# Side-chain replacements in an antibody Fv designed against an archaeal L7Ae-family protein

The target is an archaeal ribosomal protein L7Ae/L30e/S12e/Gadd45 domain-containing protein: MTLKDLVEAKKANKISYGINVVLKLAKKKKLGKNSRVFVCRDTREETLKELETAGVEFEVLKNKKDISRELELDFDSEVFLIN

The starting antibody Fv is: VH: QVQLVESGGGLVKPGGSLRLSCAASGFTYNILRMSWVRQAPGKGLEWVGRIRLNDDGDTTDYAAPVKGRFTFSRDDSKNTLYLQMSSLKTEDTALYYCTTSLFTGSGGGGRYDYWGQGTLVTVSS VL: DIQMTQSPSSLSASVGDRVTITCRASQSINDYLNWYQQKPGKAPKFLIYAASRLAGGVPSRFRGSGSGTDFTLTISSLQPEDFATYYCQQWYSSVYTFGQGTKVEIK

This is the structural model for those sequences.
């Protein structure tokens, strides 16, 4: 269950937010087999294209607002990383 | 096994309407985008349009020749996408494929990994 | 819309030949270009993503290159199963377009 794993990672303080951290790791070839990248169903096309051209595999979550609510965030994020 | 199956093609007169269906099965992941691509007999591939699936409302883009005449829709409960075609012209005669990519790889965007067998639409007097 | 022009429209080649197909965009599309192979009576098969990334299971004799407006697909040693029509496709704009195709025939 994708959302359950994300909630558990939040409790463990293991989530990184935003595309920049993902792209930085991808450029260094440090997105390993244990890394999980997530996007939202309403992530902007520009953001998806940047991930896709970088060769980043990702899983799809609910919309940004729903995920912010579930994770109790004060902000929306389009991209999440569990490393 | 991942599978896309088109249906609803047939013979129709100019000015008529037809609704194509694309049933998706065997996907273990949510599909973000699905497209229709057509191929007139003996001709090349032509992109028709794309639907981006969103819980708060899908967004769509269409090729210029079909814009205003073709409309995507979907049935949330049946994992099925529809292409409603109206004001059909003889130029719309083609084999219509639905196609998509998996969300889990380098897929999505303009990447079309999975194709149906196609459904033939013939627009003729 | 962004127009994609392939060259040549068709070519004849022998098994073992090196084949080069070009695709030119009417404006810069960065590397947002894919290649497909289609055999008669079959759906297209995805070959290359983002100008140069081979899809899984695609033989290494296929190579894509280019960026901006000029792109190439090269088959380094043509095999009997490579006789097909090849299409480029841009995904830079929200309205995607295919090239008109290049038919590769046996000589």
């Amino acid at each position: 269950m994708t959302l359950k794993d994300l909630v558990e990672a939040k409790k463990a303080n293991k989530i990184s937010y935003g595309i920049n951290v993902v792209l930085k790791l991808a450029k260094k070839k440090k997105l390993g087999k244990n890394s999980r990248v997530f996007v939202c169903r309403d992530t902007r096309e520009e953001t998806l294209k940047e991930l896709e051209t970088a060769g980043v595999e990702f899983e799809v979550l609910k919309n940004k607002k729903d995920i912010s609510r579930e994770l109790e965030l004060d902000f929306d994020s389009e991209v999440f990383l569990i490393n | 096994q991942v599978q896309l199956v088109e249906s609803g093609g047939g013979l129709v007169k100019p000015g008529g309407s037809l609704r194509l269906s694309c049933a998706a099965s065997g996907f273990t992941y949510n599909i973000l985008r699905m497209s229709w691509v057509r191929q007139a007999p003996g001709k090349g591939l032509e992109w028709v349009g794309r639907i981006r699936l969103n819980d708060d409302g899908d967004t769509t883009d269409y090729a210029a020749p079909v814009k205003g005449r073709f409309t995507f829709s979907r049935d949330d409960s049946k994992n099925t996408l529809y292409l409603q075609m109206s004001s059909l012209k003889t130029e719309d005669t083609a084999l219509y494929y639905c196609t998509t990519s998996l969300f889990t790889g380098s897929g999505g965007g303009g990447r079309y990994d999975y194709w149906g067998q196609g459904t033939l639409v013939t627009v003729s007097s | 819309d962004i127009q994609m022009t392939q060259s040549p429209s068709s070519l004849s080649a022998s098994v073992g030949d090196r084949v080069t197909i070009t695709c030119r965009a009417s404006q810069s599309i960065n590397d947002y270009l894919n290649w497909y192979q289609q055999k008669p009576g079959k759906a297209p098969k995805f070959l290359i993503y983002a100008a140069s990334r081979l899809a899984g299971g695609v033989p290494s004799r296929f190579r894509g290159s280019g960026s901006g407006t000029d792109f190439t697909l090269t088959i380094s040693s043509l095999q009997p199963e490579d006789f097909a029509t090849y299409y480029c496709q841009q995904w830079y704009s929200s309205v995607y377009t295919f090239g008109q195709g290049t038919k590769v025939e046996i000589k």

The site spans target residues C40 to D66. It includes a loop bearing R41, a helix presenting E45, L48, K49, E52 and T53, and a stretch running from G55 through F58 and V60 to N63. Binder residues are labelled heavy or light, and all others belong to the target. Numbering is sequential along each chain and follows no antibody scheme. All structures and binding effects are computed, not measured.

## Mutant 1

Heavy G107S with light V95P merits a look, because it is predicted to improve binding greatly over the starting design. Heavy G107 in CDR-H3 only grazes target E52 and F58, and the serine makes no stable contact. Neither does light position 95 in CDR-L3, before or after.

Elsewhere, heavy R50 gains a salt bridge to target E45, light D31 and light A50 settle against T53, and light Y49 loses its packing on E52. Removing a glycine and adding a proline may restrain the loops favorably, although their contributions cannot be separated. This mutant becomes the current lead.

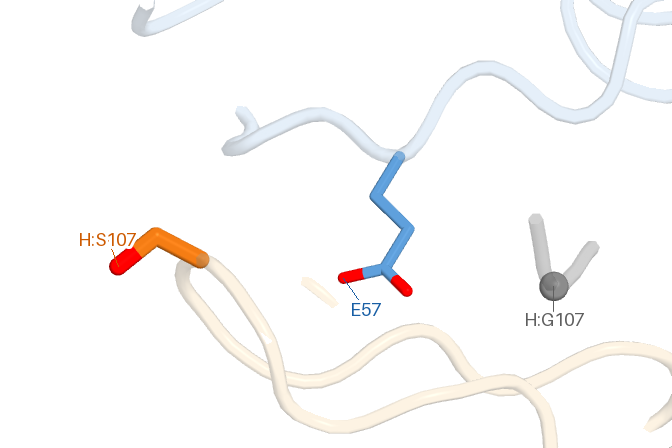
Heavy G107S near target E57, with the old binder overlaid on the new pose (old side chain gray, new one orange, target residues blue). Only one of the repeated predictions is pictured each time, with dashes for its possible hydrogen bonds; the text goes by what most predictions agree on, which may be fewer bonds.

## Mutant 2

The variant with heavy F27Q and heavy T104Y is compared with the current lead, and its predicted binding is far worse. Heavy T104 hydrogen-bonds to the backbone of target F58, whereas tyrosine rests against F58 and V60 without that bond. Heavy Q27 loses a glancing contact with R41, and light D31 leaves T53. The added packing apparently fails to repay these losses.

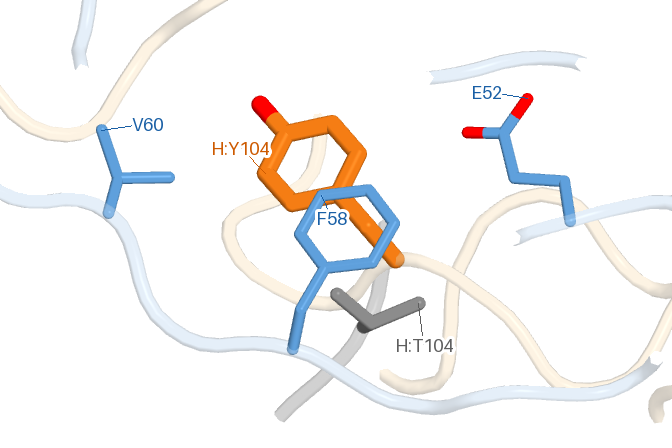
Heavy T104Y beside target E52, F58 and V60.

## Mutant 3

If heavy L102A, heavy S106D and light R53K are applied, binding is expected to stay about level. Neither heavy position engages the target steadily, before or after. Light R53 hydrogen-bonds to the backbone of target T53 and A54 and lies against A54 and G55, while lysine keeps only the G55 contact. New contacts from heavy N30 to V60 and L61, and from heavy L32 to F58, may compensate. The replacements are not retained.

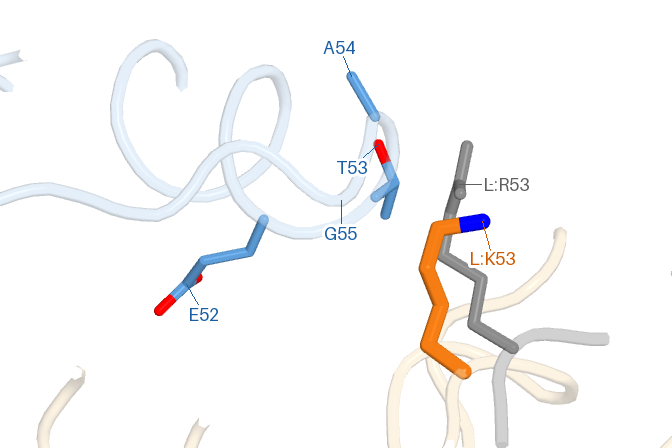
Light R53K beside target E52, T53, A54 and G55.

## Mutant 4

Heavy R52T, light Y49W and light Y92F together make the modelled Fv bind far worse. Heavy R52 in CDR-H2 donates hydrogen bonds to the backbone of target R41 and T43 and forms a salt bridge with E45. The short, neutral threonine does neither, which is probably the main cost. Light W49 adds packing against E52 and G55, and light F92 preserves the backbone hydrogen bond to K49.

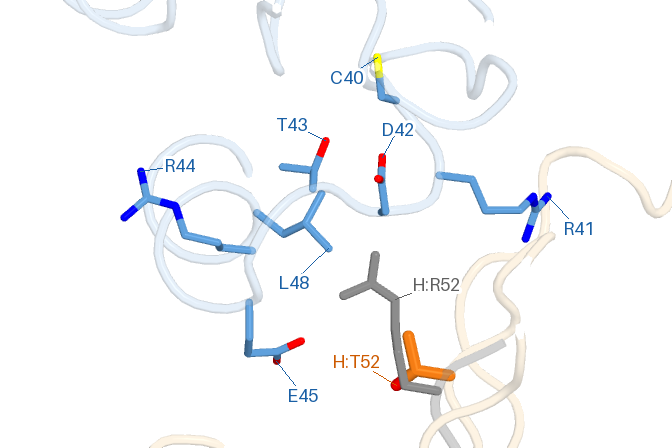
Heavy R52T facing target R41, T43 and E45.

## Mutant 5

With heavy Y29F and light D31G, the binder is predicted to hold the target less firmly. Heavy Y29 lies against target R41 and V60 and bonds to R41 through its backbone. Phenylalanine lacks only the hydroxyl yet keeps none of these contacts, which suggests that CDR-H1 shifts. Glycine at light position 31 removes the side chain that meets T53.

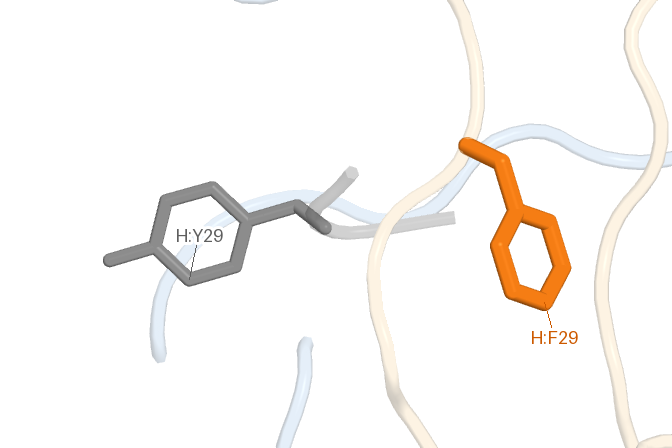
Heavy Y29F, with the old binder overlaid on the new pose and no target residue near enough to draw.

## Mutant 6

The model here carries heavy L53F and light Y49W, which appear to impair binding. Both turn marginal contacts into packing, heavy F53 against target R41 and the framework residue light W49 against E52 and G55. Heavy N30 also reaches V60. These gains do not explain the decline.

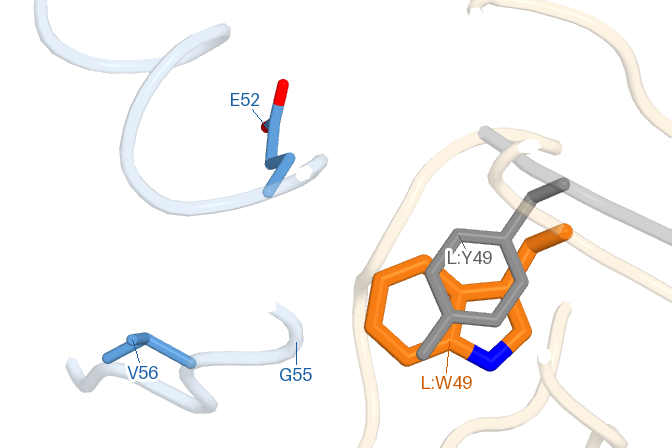
Light Y49W beside target E52, G55 and V56.

## Mutant 7

The combination of heavy Y29F, heavy R111L and light R53N merits a look, because it is predicted to impair binding severely. Heavy F29 again disengages. Heavy R111 contacts target E57 and bonds to the V56 backbone, whereas leucine merely rests on G55. Light N53 only brushes T53, losing the backbone bonds to T53 and A54. Both arginines plausibly suit this region because they can reach exposed carbonyls around the end of the helix.

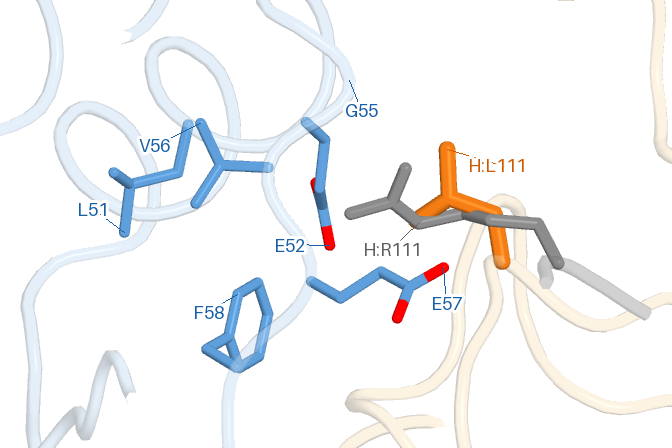
Heavy R111L among target E52, G55, V56 and E57.

## Mutant 8

Set against the current lead, the variant with heavy L32M, heavy R52H and light Y92L is computed to bind worse. Heavy M32 retains the packing against target R41, L48 and V60, and light L92 retains the backbone bond to K49. The likelier cause is heavy H52, which touches E45 but supplies neither the salt bridge nor the arginine's hydrogen bonds. Heavy D56 also loses its bond to N63.

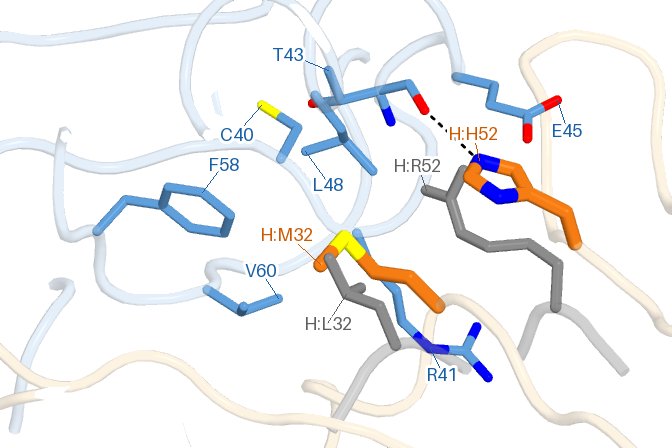
Heavy L32M and heavy R52H near target R41, E45, L48 and V60.

## Mutant 9

If heavy N54M, heavy T104D and light S52T are introduced, predicted binding goes up. Heavy N54 only skims target R41, D42 and N63, while the longer methionine packs against D42. Heavy D104 gives up the bond to the F58 backbone, and light position 52 has no stable contact in either form.

Elsewhere, heavy N30 meets V60, heavy L32 meets F58, and the heavy L53 backbone bonds to R41. Heavy R74 also no longer holds its positive charge close to R41. The benefit may come from this broader adjustment, and all three replacements pass into the current lead.

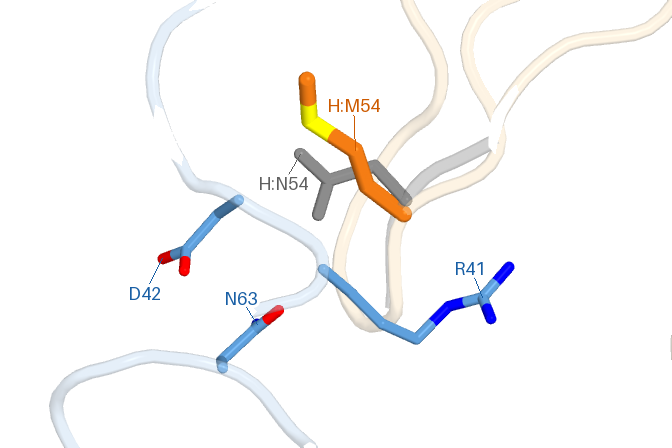
Heavy N54M beside target R41, D42 and N63.

## Mutant 10

Light Y49H and light Y96K make the Fv bind far worse in the prediction. Light position 49 remains peripheral. Light Y96 barely reaches target K49, but lysine there brings two positive charges together, so repulsion is a likely cause. The bond from heavy D56 to N63 also disappears.

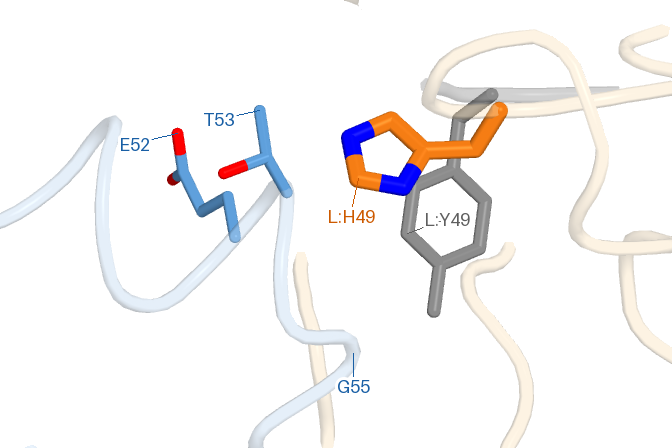
Light Y49H near target E52, T53 and G55.

## Mutant 11

With heavy Y29M, heavy L32Y and heavy F103S, the binder is expected to hold the target much less firmly. In the current lead, the heavy Y29 backbone bonds to target R41, heavy L32 sits among R41, L48, F58 and V60, and heavy F103 covers E52 and V56 to F58. The mutant yields no reliable bound structure, so its contacts are unknown. Tyrosine may crowd the leucine's site, while serine would remove a broad nonpolar surface.

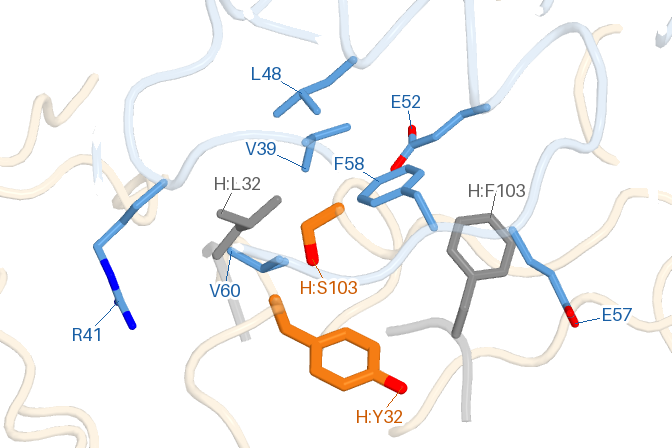
Heavy L32Y and heavy F103S with target R41, L48, E52, F58 and V60.

## Mutant 12

Light Y32V and light R53S are modelled next, and they appear to weaken binding. Light Y32 spans target K49 and T53, but valine reaches only T53. Light S53 loses all of the arginine's contacts at the helix end, and light W91 leaves T53. New contacts from light Y96 to K49 and light Y49 to G55 seem insufficient to offset the shorter side chains.

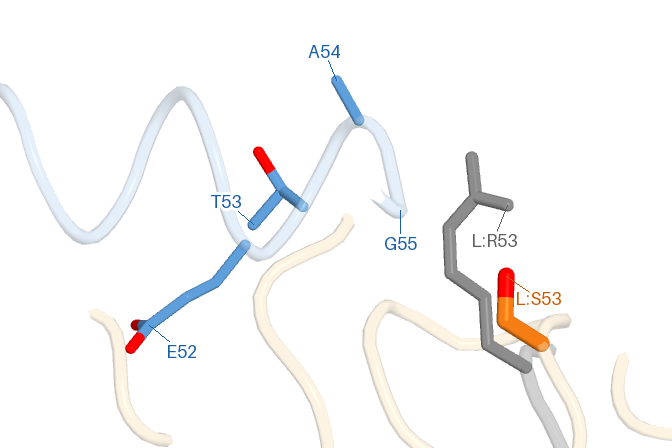
Light R53S near target E52, T53, A54 and G55.

## Mutant 13

The set of heavy Y29L, heavy D55V and heavy F103I merits a look, because it lowers predicted binding. Heavy L29 keeps the backbone bond to target R41. Heavy V55 removes a negative charge near D66 and still touches N63, but loses the R41 packing and the bond to the N63 backbone. Heavy I103 retains E57 and F58 while releasing E52 and V56, suggesting that an aromatic ring covers this patch better.

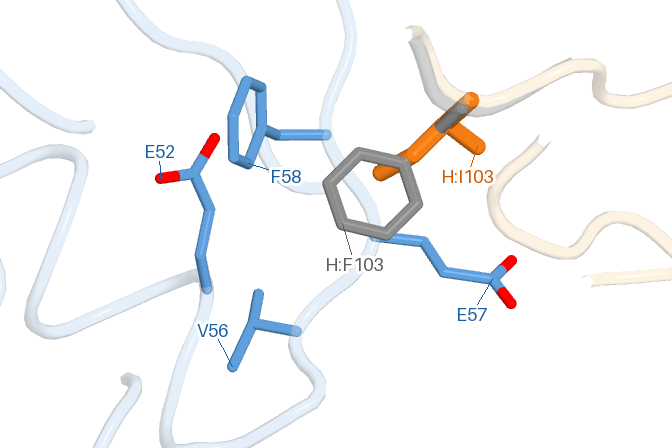
Heavy F103I beside target E52, V56, E57 and F58.

## Mutant 14

The variant with heavy R52L and light Y92S is assessed against the current lead, and its computed binding is far worse. Light S92 keeps the bond to target K49, as befits a backbone interaction. Heavy L52 touches E45 but can neither pair with its charge nor donate side-chain hydrogen bonds to R41 and T43. Heavy L32 also loses F58, and heavy D55 its bond to N63.

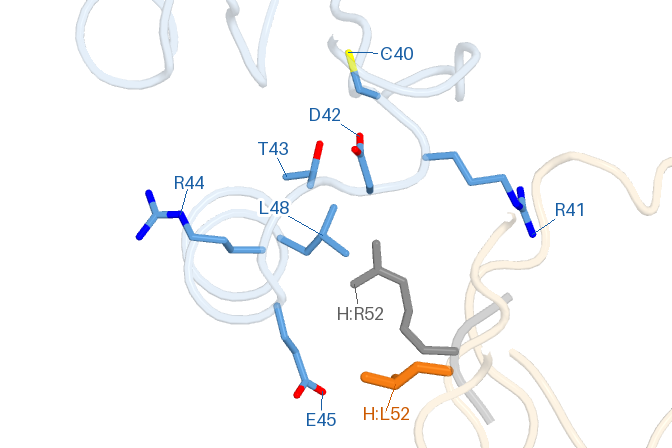
Heavy R52L facing target R41, T43 and E45.

## Mutant 15

If heavy R52L is instead paired with heavy S101T, predicted binding falls sharply. Heavy position 101 makes no lasting contact either way, and heavy L52 again offers only packing against target E45. Hydrogen bonds from heavy N30 to V60 and heavy L53 to R41 also vanish. A large decline with two different partners points to loss of the arginine as the cause.

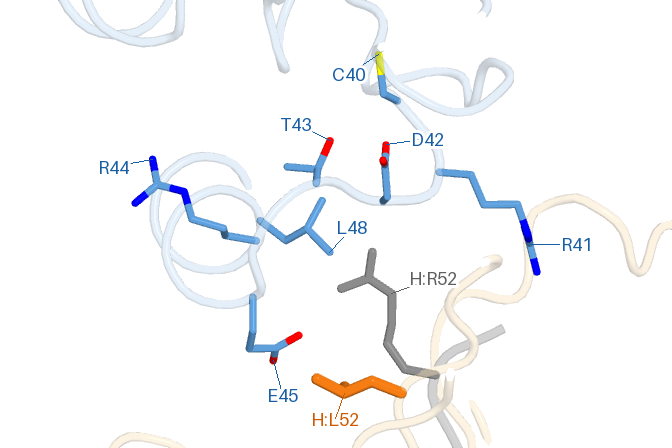
Heavy R52L beside target C40 to E45 and L48.

## Mutant 16

Heavy G110S, heavy R111I and light Y92V make the modelled Fv bind worse. In the current lead, the heavy G110 backbone bonds to target E57, and heavy R111 forms a salt bridge with E52. Both interactions are lost, and heavy F103 slips off F58. Light V92 keeps the backbone bond to K49, so the cost probably lies in CDR-H3.

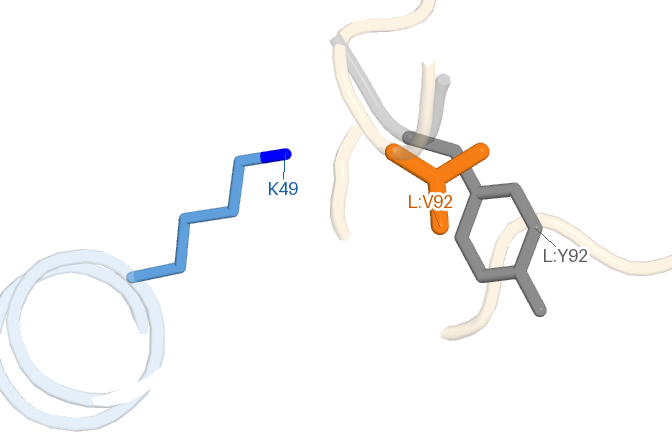
Light Y92V beside target K49.

## Mutant 17

With heavy N30V and heavy G110D, the predicted hold on the target loosens. Heavy V30 lies against target R41 and V60 but cannot reproduce the asparagine's bond to the V60 backbone. Heavy D110 loses the bond to E57, perhaps because this position needs glycine's flexibility, as serine loses it too. Heavy Y29 also releases R41, while the like-charged heavy R74 moves near it.

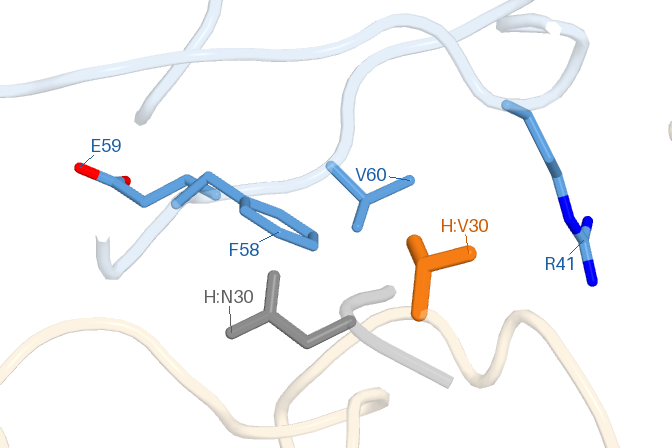
Heavy N30V near target R41, F58, E59 and V60.

## Mutant 18

This model combines heavy R50Y, heavy R52A and light Y96F, which appear to impair binding severely. Both arginines form salt bridges with target E45 in the current lead, whereas light Y96 only grazes K49. No dependable complex is obtained, so new contacts cannot be assigned, but removing two positive charges around E45 is the likeliest explanation.

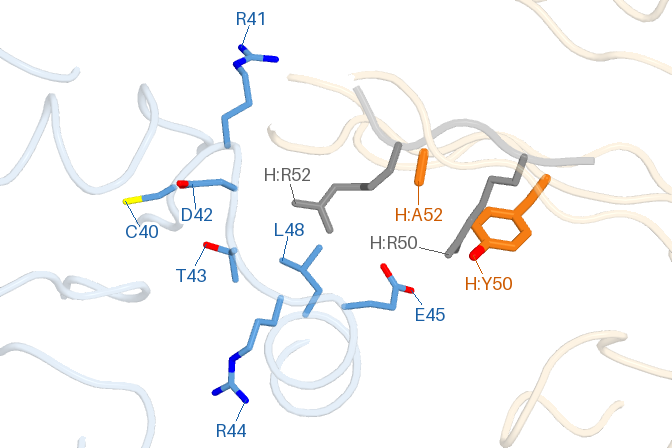
Heavy R52A and heavy R50Y with target R41, T43 and E45.

## Final design and target preferences

The best design is mutant 9, which is predicted to bind far better than the start. It carries heavy N54M, heavy T104D, heavy G107S, light S52T and light V95P.

Its sequence is: VH: QVQLVESGGGLVKPGGSLRLSCAASGFTYNILRMSWVRQAPGKGLEWVGRIRLMDDGDTTDYAAPVKGRFTFSRDDSKNTLYLQMSSLKTEDTALYYCTTSLFDGSSGGGRYDYWGQGTLVTVSS VL: DIQMTQSPSSLSASVGDRVTITCRASQSINDYLNWYQQKPGKAPKFLIYAATRLAGGVPSRFRGSGSGTDFTLTISSLQPEDFATYYCQQWYSSPYTFGQGTKVEIK

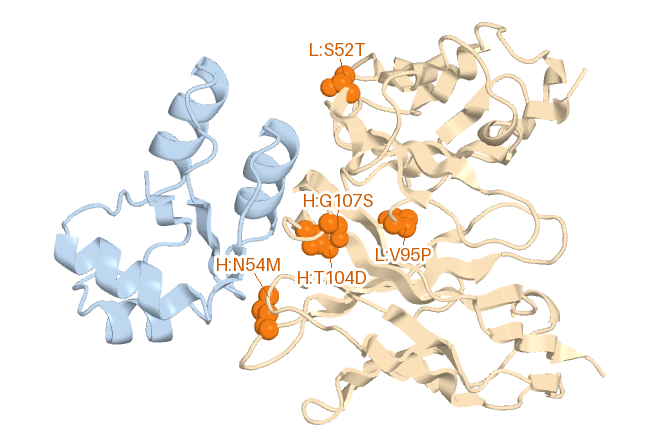
The final complex, with the target pale blue, the binder pale orange and side chains that differ from the start as orange spheres.

Because every mutant combines replacements, preferences at single positions are inferences. The predictions most clearly favor arginine at heavy position 52, where it joins heavy R33 and heavy R50 around target E45 and bonds to the neighboring loop backbone. They also favor heavy R111 near E52 and a long basic residue at light position 53, where lysine appears tolerable.

For packing, they favor a medium-sized hydrophobic residue at heavy position 32 and aromatic rings at heavy position 103 and light position 32. Heavy Y29, heavy N30 and heavy G110 supply hydrogen bonds worth preserving. Light position 92 keeps its backbone bond with every side chain tried, although none of those mutants improves predicted binding.

The predictions argue against removing positive charge around target E45, placing lysine beside K49, and trading hydrogen bonds to the target backbone for bulk alone.